# Designing a minibinder against a Saccharospirillum acetyltransferase

This site posed a problem of mixed chemistry. Acidic, basic and greasy side chains lay close together across its strands, loops and helices, so a binder had to cover nonpolar surface without stranding charges away from water. The target was the ribosomal protein S18-alanine N-acetyltransferase of Saccharospirillum, and the binder was a 67-residue miniprotein.

Target sequence: MMHLTPADSRMLDRVRRIDLSAGLHPWPETALVRALQAGELQLATVGNETLGFLVSQAVLDETTLMHLAVAGEHQRQGWGWQMMQGWVEQQRRAGQQRLLLEVRTTNQAAISLYRSLGFDTVGQRRGYYVSPDDVEDALVMALTLSPTGSDPNGVGA

Starting binder: MTLLEQIAERFGLTAAEVREVVTALLDESDEPYYRVSKTGTNDPNLEPGNYFIVPRESLEALREELR

A model of the two together, with the target as the first chain:
């Protein structure tokens, strides 16, 4: 149904338009170009429709979600959750041990989404999101992955 | 790829420069995770996505490797 597929630099204009339509914190074009060139940007598609994209970076056995955008016209339909779920499963199949992300402390909708997927807060950073009139803190959240088919730790943790 | 190679390649650093960054980060604060970049954590001018988030234990292991 929905697929996550690596994008290349030919998709820059589409990615930029999605990012601008998605919300308050679009990435600068230079950051999108870098992500496309590095092969770190994946499109979320259903049929011929691009719903959004995400950027992630693997470091050793951990992968960090750097950015997630759902196109404005596709928002509030559960696609953010489905993209995250698909990405988590993709990383599990790749053998990753832990997923990480940073999120603005004020972004309660995103925090709730990540918690519903099993992410927990593991740290906080002061002043990590700077804008002309505001400085916002970040939460660092993590999800420990079980090997495929393993039970979660449900006893005495 | 090793953590040294990933950091060195991503940020255009020599092994000696990676050692300096890692040592500065670990000496500056005692945190469970660090934003690793060319200039360190807590830099408000970091471009989005132009840093790694690395656990403290991985940076400690790298510092020992680079000894």

Every structure and binding effect described here was predicted, and none was measured. Each design added mutations to the template, meaning the best binder so far, beginning with the starting sequence. All mutations were in the binder.

1. L3W and E31N changed Leu3, which rested against target Leu60, and Glu31, which formed a salt bridge with target Arg125. For this pair, predicted binding was lower, and the template was kept. Trp3 covered target Val59 as well as Leu60, while Asn31 hydrogen-bonded to Arg125. Binder Gln6 lost its hydrogen bonds to the target backbone at Ala58 and Leu60, so the bulky indole may have disturbed a neighbour, although neither mutation was tested alone.

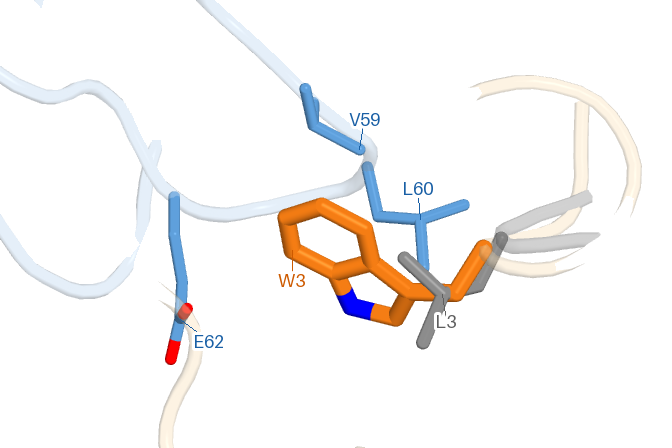
L3W is shown with the old side chain in gray, the new one in orange, and target Val59, Leu60 and Glu62 in blue. Only one of the repeated predictions is pictured each time, with dashes for its possible hydrogen bonds; the discussion ignores those that don't recur across predictions.

2. A8K and P55S replaced Ala8, which had no lasting target contact, and Pro55, which leaned on target Glu62. With both in place, the binder was predicted to outbind the template, and it became the new one. Neither new residue held a target contact, and binder Glu57 lost its salt bridge to target Arg98. The contacts did not explain the gain.

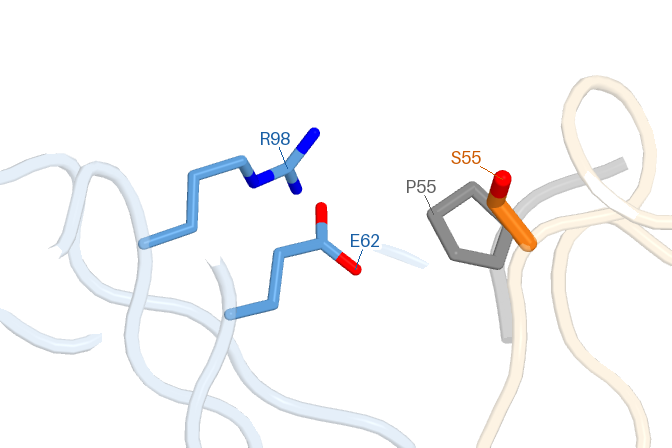
P55S is shown beside target Glu62 and Arg98.

3. Y33F, P44M and E47T came together. Tyr33 had hydrogen-bonded to target Arg98 and covered Leu100 and Val122, Pro44 had met target Tyr128, and Glu47 had engaged target Thr30, Ala31 and Arg34. This variant was expected to bind far less tightly than the template and was dropped. Phe33 retained nonpolar contacts but lost the bond to Arg98, and Met44 lay against target Gly127 and Tyr128. Thr47 only grazed target Pro28, giving up a hydrogen bond and a salt bridge. The lost polar pairings were a plausible cause.

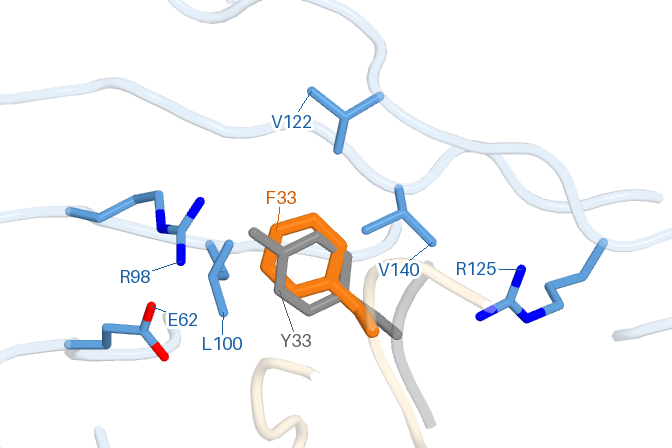
Y33F is shown among target Arg98, Leu100, Val122, Arg125 and Val140.

4. N45D, L46I and F52L altered two loop residues without stable target contacts, along with Phe52, which lay over target Gln57 and Val59. The set was a predicted improvement and was carried forward. Leu52 kept both partners, Asp45 and Ile46 gained none, and the backbone of binder Tyr51 acquired a hydrogen bond to Gln57. A smaller residue at 52 may have let the backbone settle closer, though the loop mutations could also have contributed.

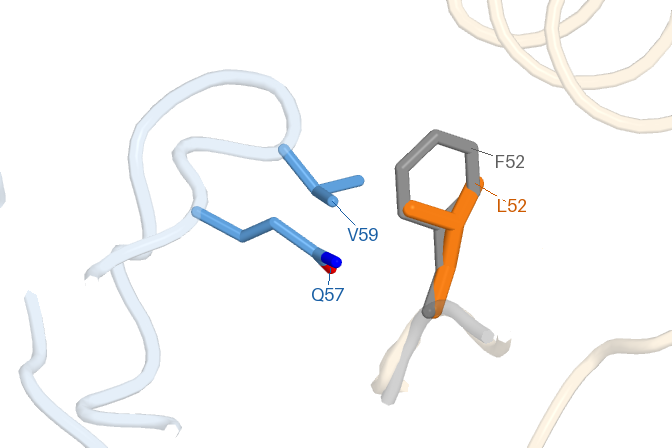
F52L is shown with target Gln57 and Val59.

5. L3F, Y51E and S55K replaced Leu3, beside target Leu60; Tyr51, which covered target Met66 and hydrogen-bonded to Gln57 and Glu102; and Ser55, which brushed target Glu62. For this design, computed binding was far lower, and the template stood. Phe3 added target Val59 and Lys55 reached Glu62, but Glu51 made only faint contacts. Exchanging an aromatic ring for a carboxylate near acidic Glu102 probably cost packing and introduced repulsion.

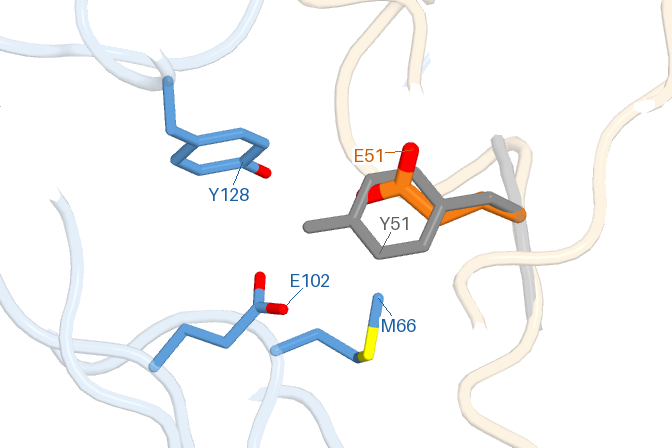
Y51E is shown with target Met66, Glu102 and Tyr128.

6. R35W and P48I changed Arg35, salt-bridged to target Glu102 and hydrogen-bonded to Tyr128, and Pro48, seated against target Trp27 and Pro28. With these in place, the modelled binder fell far short of the template and was set aside. Ile48 preserved the proline's contacts. Trp35 hydrogen-bonded to Glu102 but lost the charge pairing and Tyr128, while binder Tyr33, Glu47 and Ile53 also lost interactions. A rigid, neutral ring seemed a poor substitute for a flexible cation here.

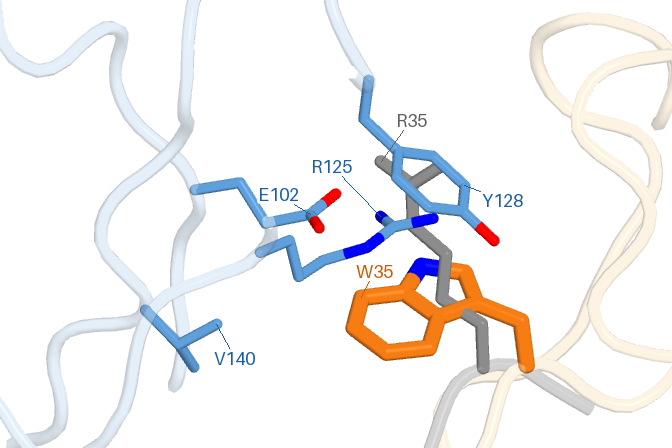
R35W is shown among target Glu102, Arg125, Tyr128 and Val140.

7. R10K and Y33R replaced Arg10, the salt-bridge partner of target Glu40, and Tyr33, which contacted target Arg98, Leu100, Val122 and Arg125. This variant was expected to bind about as tightly as the template, which was retained. Lys10 lost the bridge. Arg33 kept the Leu100 contact and its backbone hydrogen bond to Arg125, and it paired with target Glu62 while approaching the like charge of Arg98. Gains and losses may have cancelled.

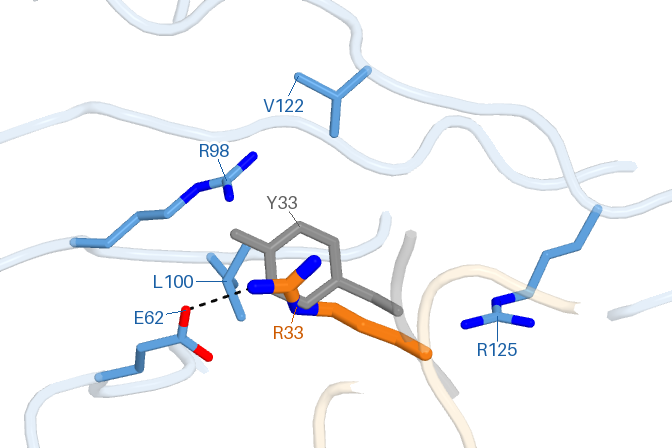
Y33R is shown among target Glu62, Arg98, Leu100, Val122 and Arg125.

8. L3Q and E31I changed Leu3, against target Leu60, and Glu31, which by then only skimmed target Gln124 and Arg125. The pair was predicted to be a large setback and was discarded. The binder could not be placed reliably on the target, so its new contacts were unknown. Loss of nonpolar cover for Leu60 was one possible cause.

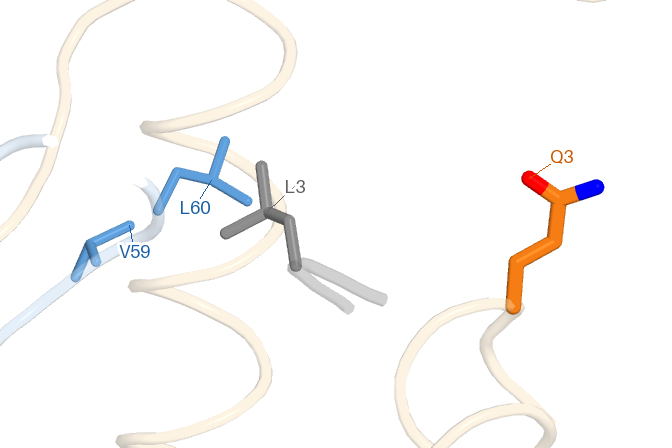
L3Q is shown near target Val59 and Leu60, with the variant laid onto the earlier design's pose.

9. Q6I, E47Q and L52Q replaced Gln6, hydrogen-bonded to the backbone of target Ala58; Glu47, engaged with target Pro28, Thr30 and Arg34; and Leu52, over target Gln57 and Val59. For this combination, predicted binding was far lower, leaving the template unchanged. Ile6 and Gln52 contacted only Val59, and Gln47 scarcely reached Pro28. Glutamine has nearly the shape of glutamate, which suggested that charge mattered at 47, but all three mutations removed interactions.

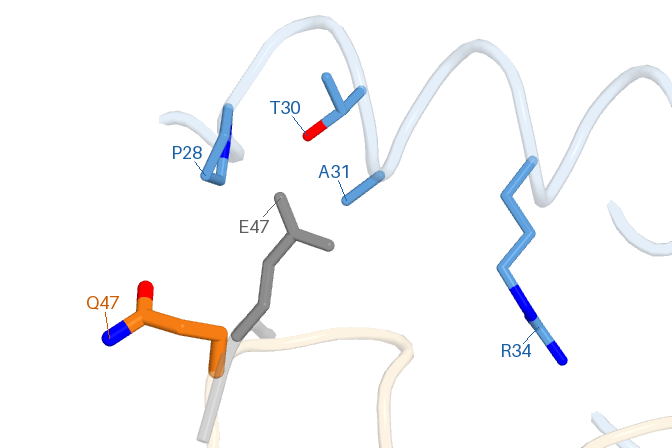
E47Q is shown with target Pro28, Thr30, Ala31 and Arg34.

10. L3T, E47I and S58K altered Leu3 and Ser58, in firm and slight contact with target Leu60 respectively, and Glu47, the partner of target Thr30 and Arg34. With these in place, the binder was computed to underperform the template by a wide margin and was dropped. Lys58 formed salt bridges with target Asp61 and Glu62, but Thr3 made only glancing contact and Ile47 held none. The new charge pairs apparently could not repay those losses.

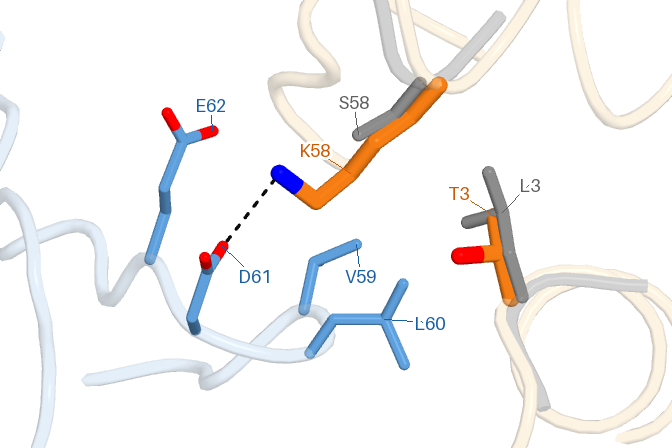
S58K and L3T are shown with target Val59, Leu60, Asp61 and Glu62.

11. N50H and Y51Q changed Asn50, against target Arg34, and Tyr51, which engaged target Gln57, Met66 and Glu102. This variant was expected to bind far less tightly than the template and was not kept. His50 still met Arg34, whereas Gln51 merely brushed Gln57 and Met66. That contrast pointed to position 51, where a small amide probably could not fill the ring's space.

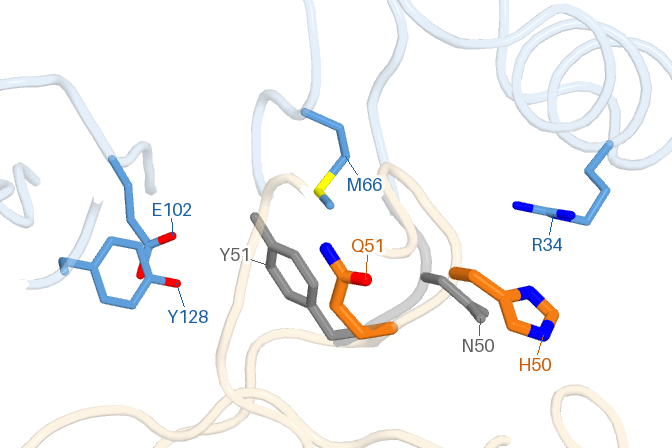
Y51Q and N50H are shown with target Arg34, Met66, Glu102 and Tyr128.

12. E31R, Y33E and E47W replaced Glu31, near target Arg125; Tyr33, over target Leu100 and Val122; and Glu47, paired with target Arg34. The set was a severe predicted setback, and the template remained. No trustworthy bound arrangement emerged. On chemical grounds, a cation beside Arg125, a carboxylate on a greasy patch and the loss of Arg34's partner could each have hurt.

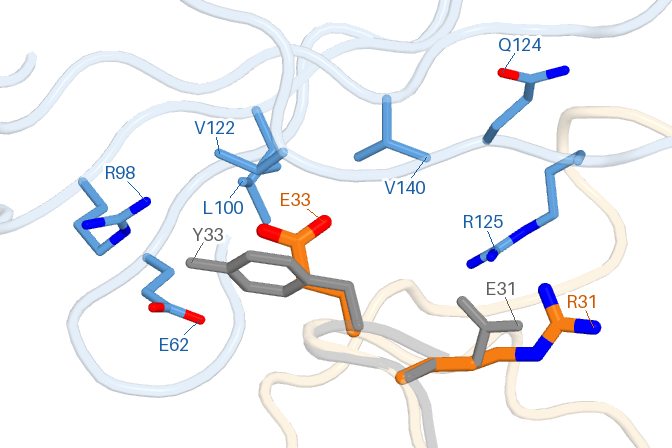
Y33E and E31R are shown near target Arg98, Leu100, Val122 and Arg125, with the variant laid onto the earlier design's pose.

13. G49N and Y51K changed Gly49, loosely bordered by target Trp27, Arg34, Gln57 and Met66, and Tyr51, which engaged target Gln57, Met66 and Glu102. For this pair, modelled binding was lower, and neither mutation was adopted. Asn49 leaned on Trp27. Lys51 kept the Gln57 and Met66 contacts, formed a salt bridge with Glu102 and hydrogen-bonded to target Tyr128. Its long, positive side chain may explain why this design suffered less than those with Glu51 or Gln51, while losing the ring or the flexible glycine could account for the decline.

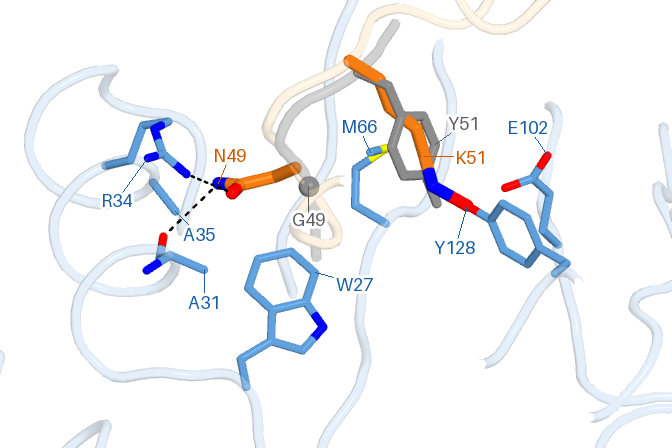
Y51K and G49N are shown with target Trp27, Arg34, Met66, Glu102 and Tyr128.

14. A15D and I53V replaced Ala15, which had no persistent target contact, and Ile53, which rested on target Thr64. The pair was a predicted improvement and entered the template. Val53 kept the Thr64 contact, and Asp15 made none. Valine, like isoleucine, suits a strand, but the contacts offered no clear reason for the gain.

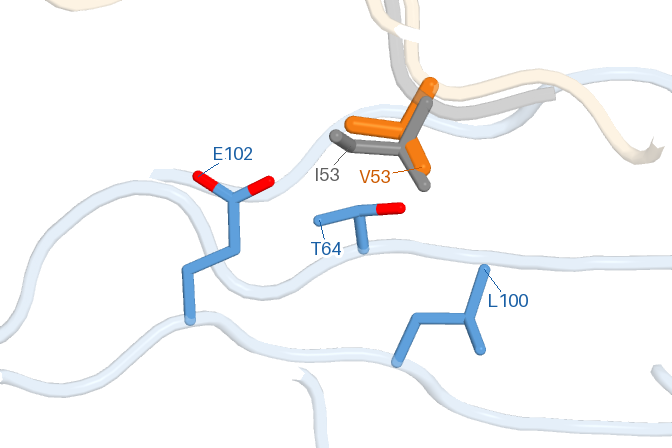
I53V is shown with target Thr64, Leu100 and Glu102.

15. Y34F and E47P changed Tyr34, which grazed target Arg125, and Glu47, which engaged target Pro28, Thr30, Ala31 and Arg34. With both in place, the binder was predicted to trail far behind the template and was discarded. Neither new residue held on to the target. Binder Asn50 also lost Arg34, and binder Tyr51 lost its hydrogen bond to target Glu102. Proline removed the carboxylate and may have reshaped the surrounding loop.

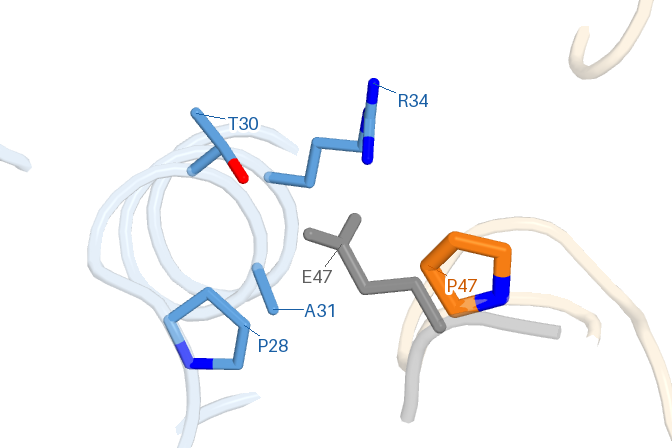
E47P is shown with target Pro28, Thr30, Ala31 and Arg34.

16. E31Q and N42Q replaced Glu31, salt-bridged to target Arg125 in this template, and Asn42, which skimmed the same arginine. The pair was predicted to be a wash, so the template stayed. Gln31 hydrogen-bonded to Arg125, Gln42 had no regular partner, and binder Tyr51 lost its bond to target Glu102. Neither that bond nor the salt bridge at 31 therefore seemed indispensable.

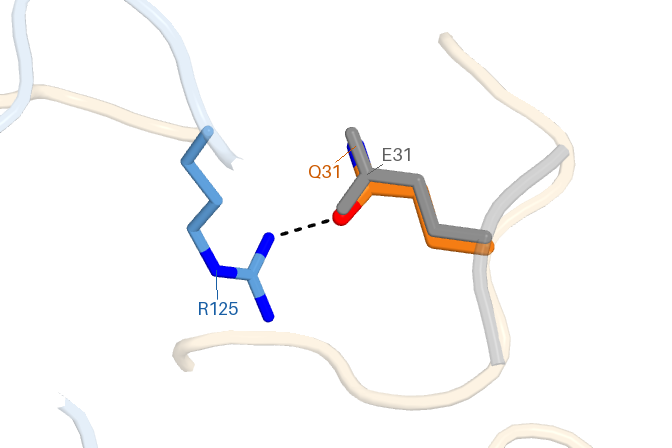
E31Q is shown beside target Arg125.

Design 14 was the best overall, with far better predicted binding than the start and a confidently modelled interface. It carried A8K, A15D, N45D, L46I, F52L, I53V and P55S.

Final binder: MTLLEQIKERFGLTDAEVREVVTALLDESDEPYYRVSKTGTNDPDIEPGNYLVVSRESLEALREELR

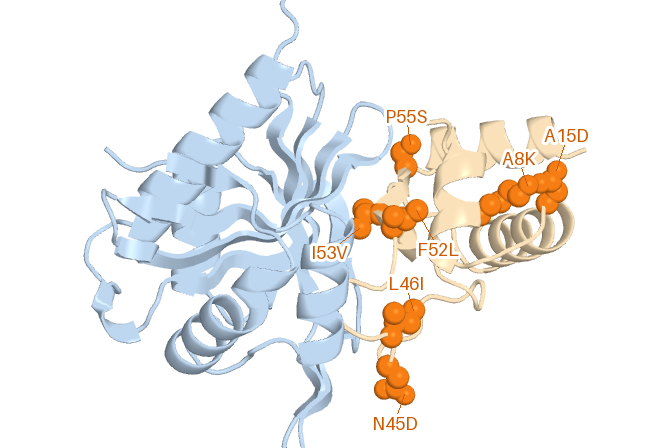
The whole final complex is shown with the target in pale blue, the binder in pale orange, and side chains that differ from the start as orange spheres.

Because mutations always came in groups, preferences at single positions remained inferences. The predictions most consistently favored glutamate at binder position 47, facing target Thr30 and Arg34, since every design that replaced it fared far worse. They also favored tyrosine at 51, probably more for covering target Met66 than for its hydroxyl, and arginine at 35 to pair with target Glu102.

Around these anchors, the favored binder placed modest aliphatic side chains: Leu3 on target Leu60, Leu52 on target Gln57 and Val59, and Val53 on target Thr64. It kept Gln6 for the target backbone at Ala58, Arg10 for target Glu40, and Tyr33 over target Leu100 and Val122, although lysine at 10 with arginine at 33 was tolerated, as was glutamine at 31. The predictions argued against neutralizing position 47, putting glutamate or glutamine at 51, introducing bulky rings at 3 or 35, and giving up established contacts for new salt bridges elsewhere.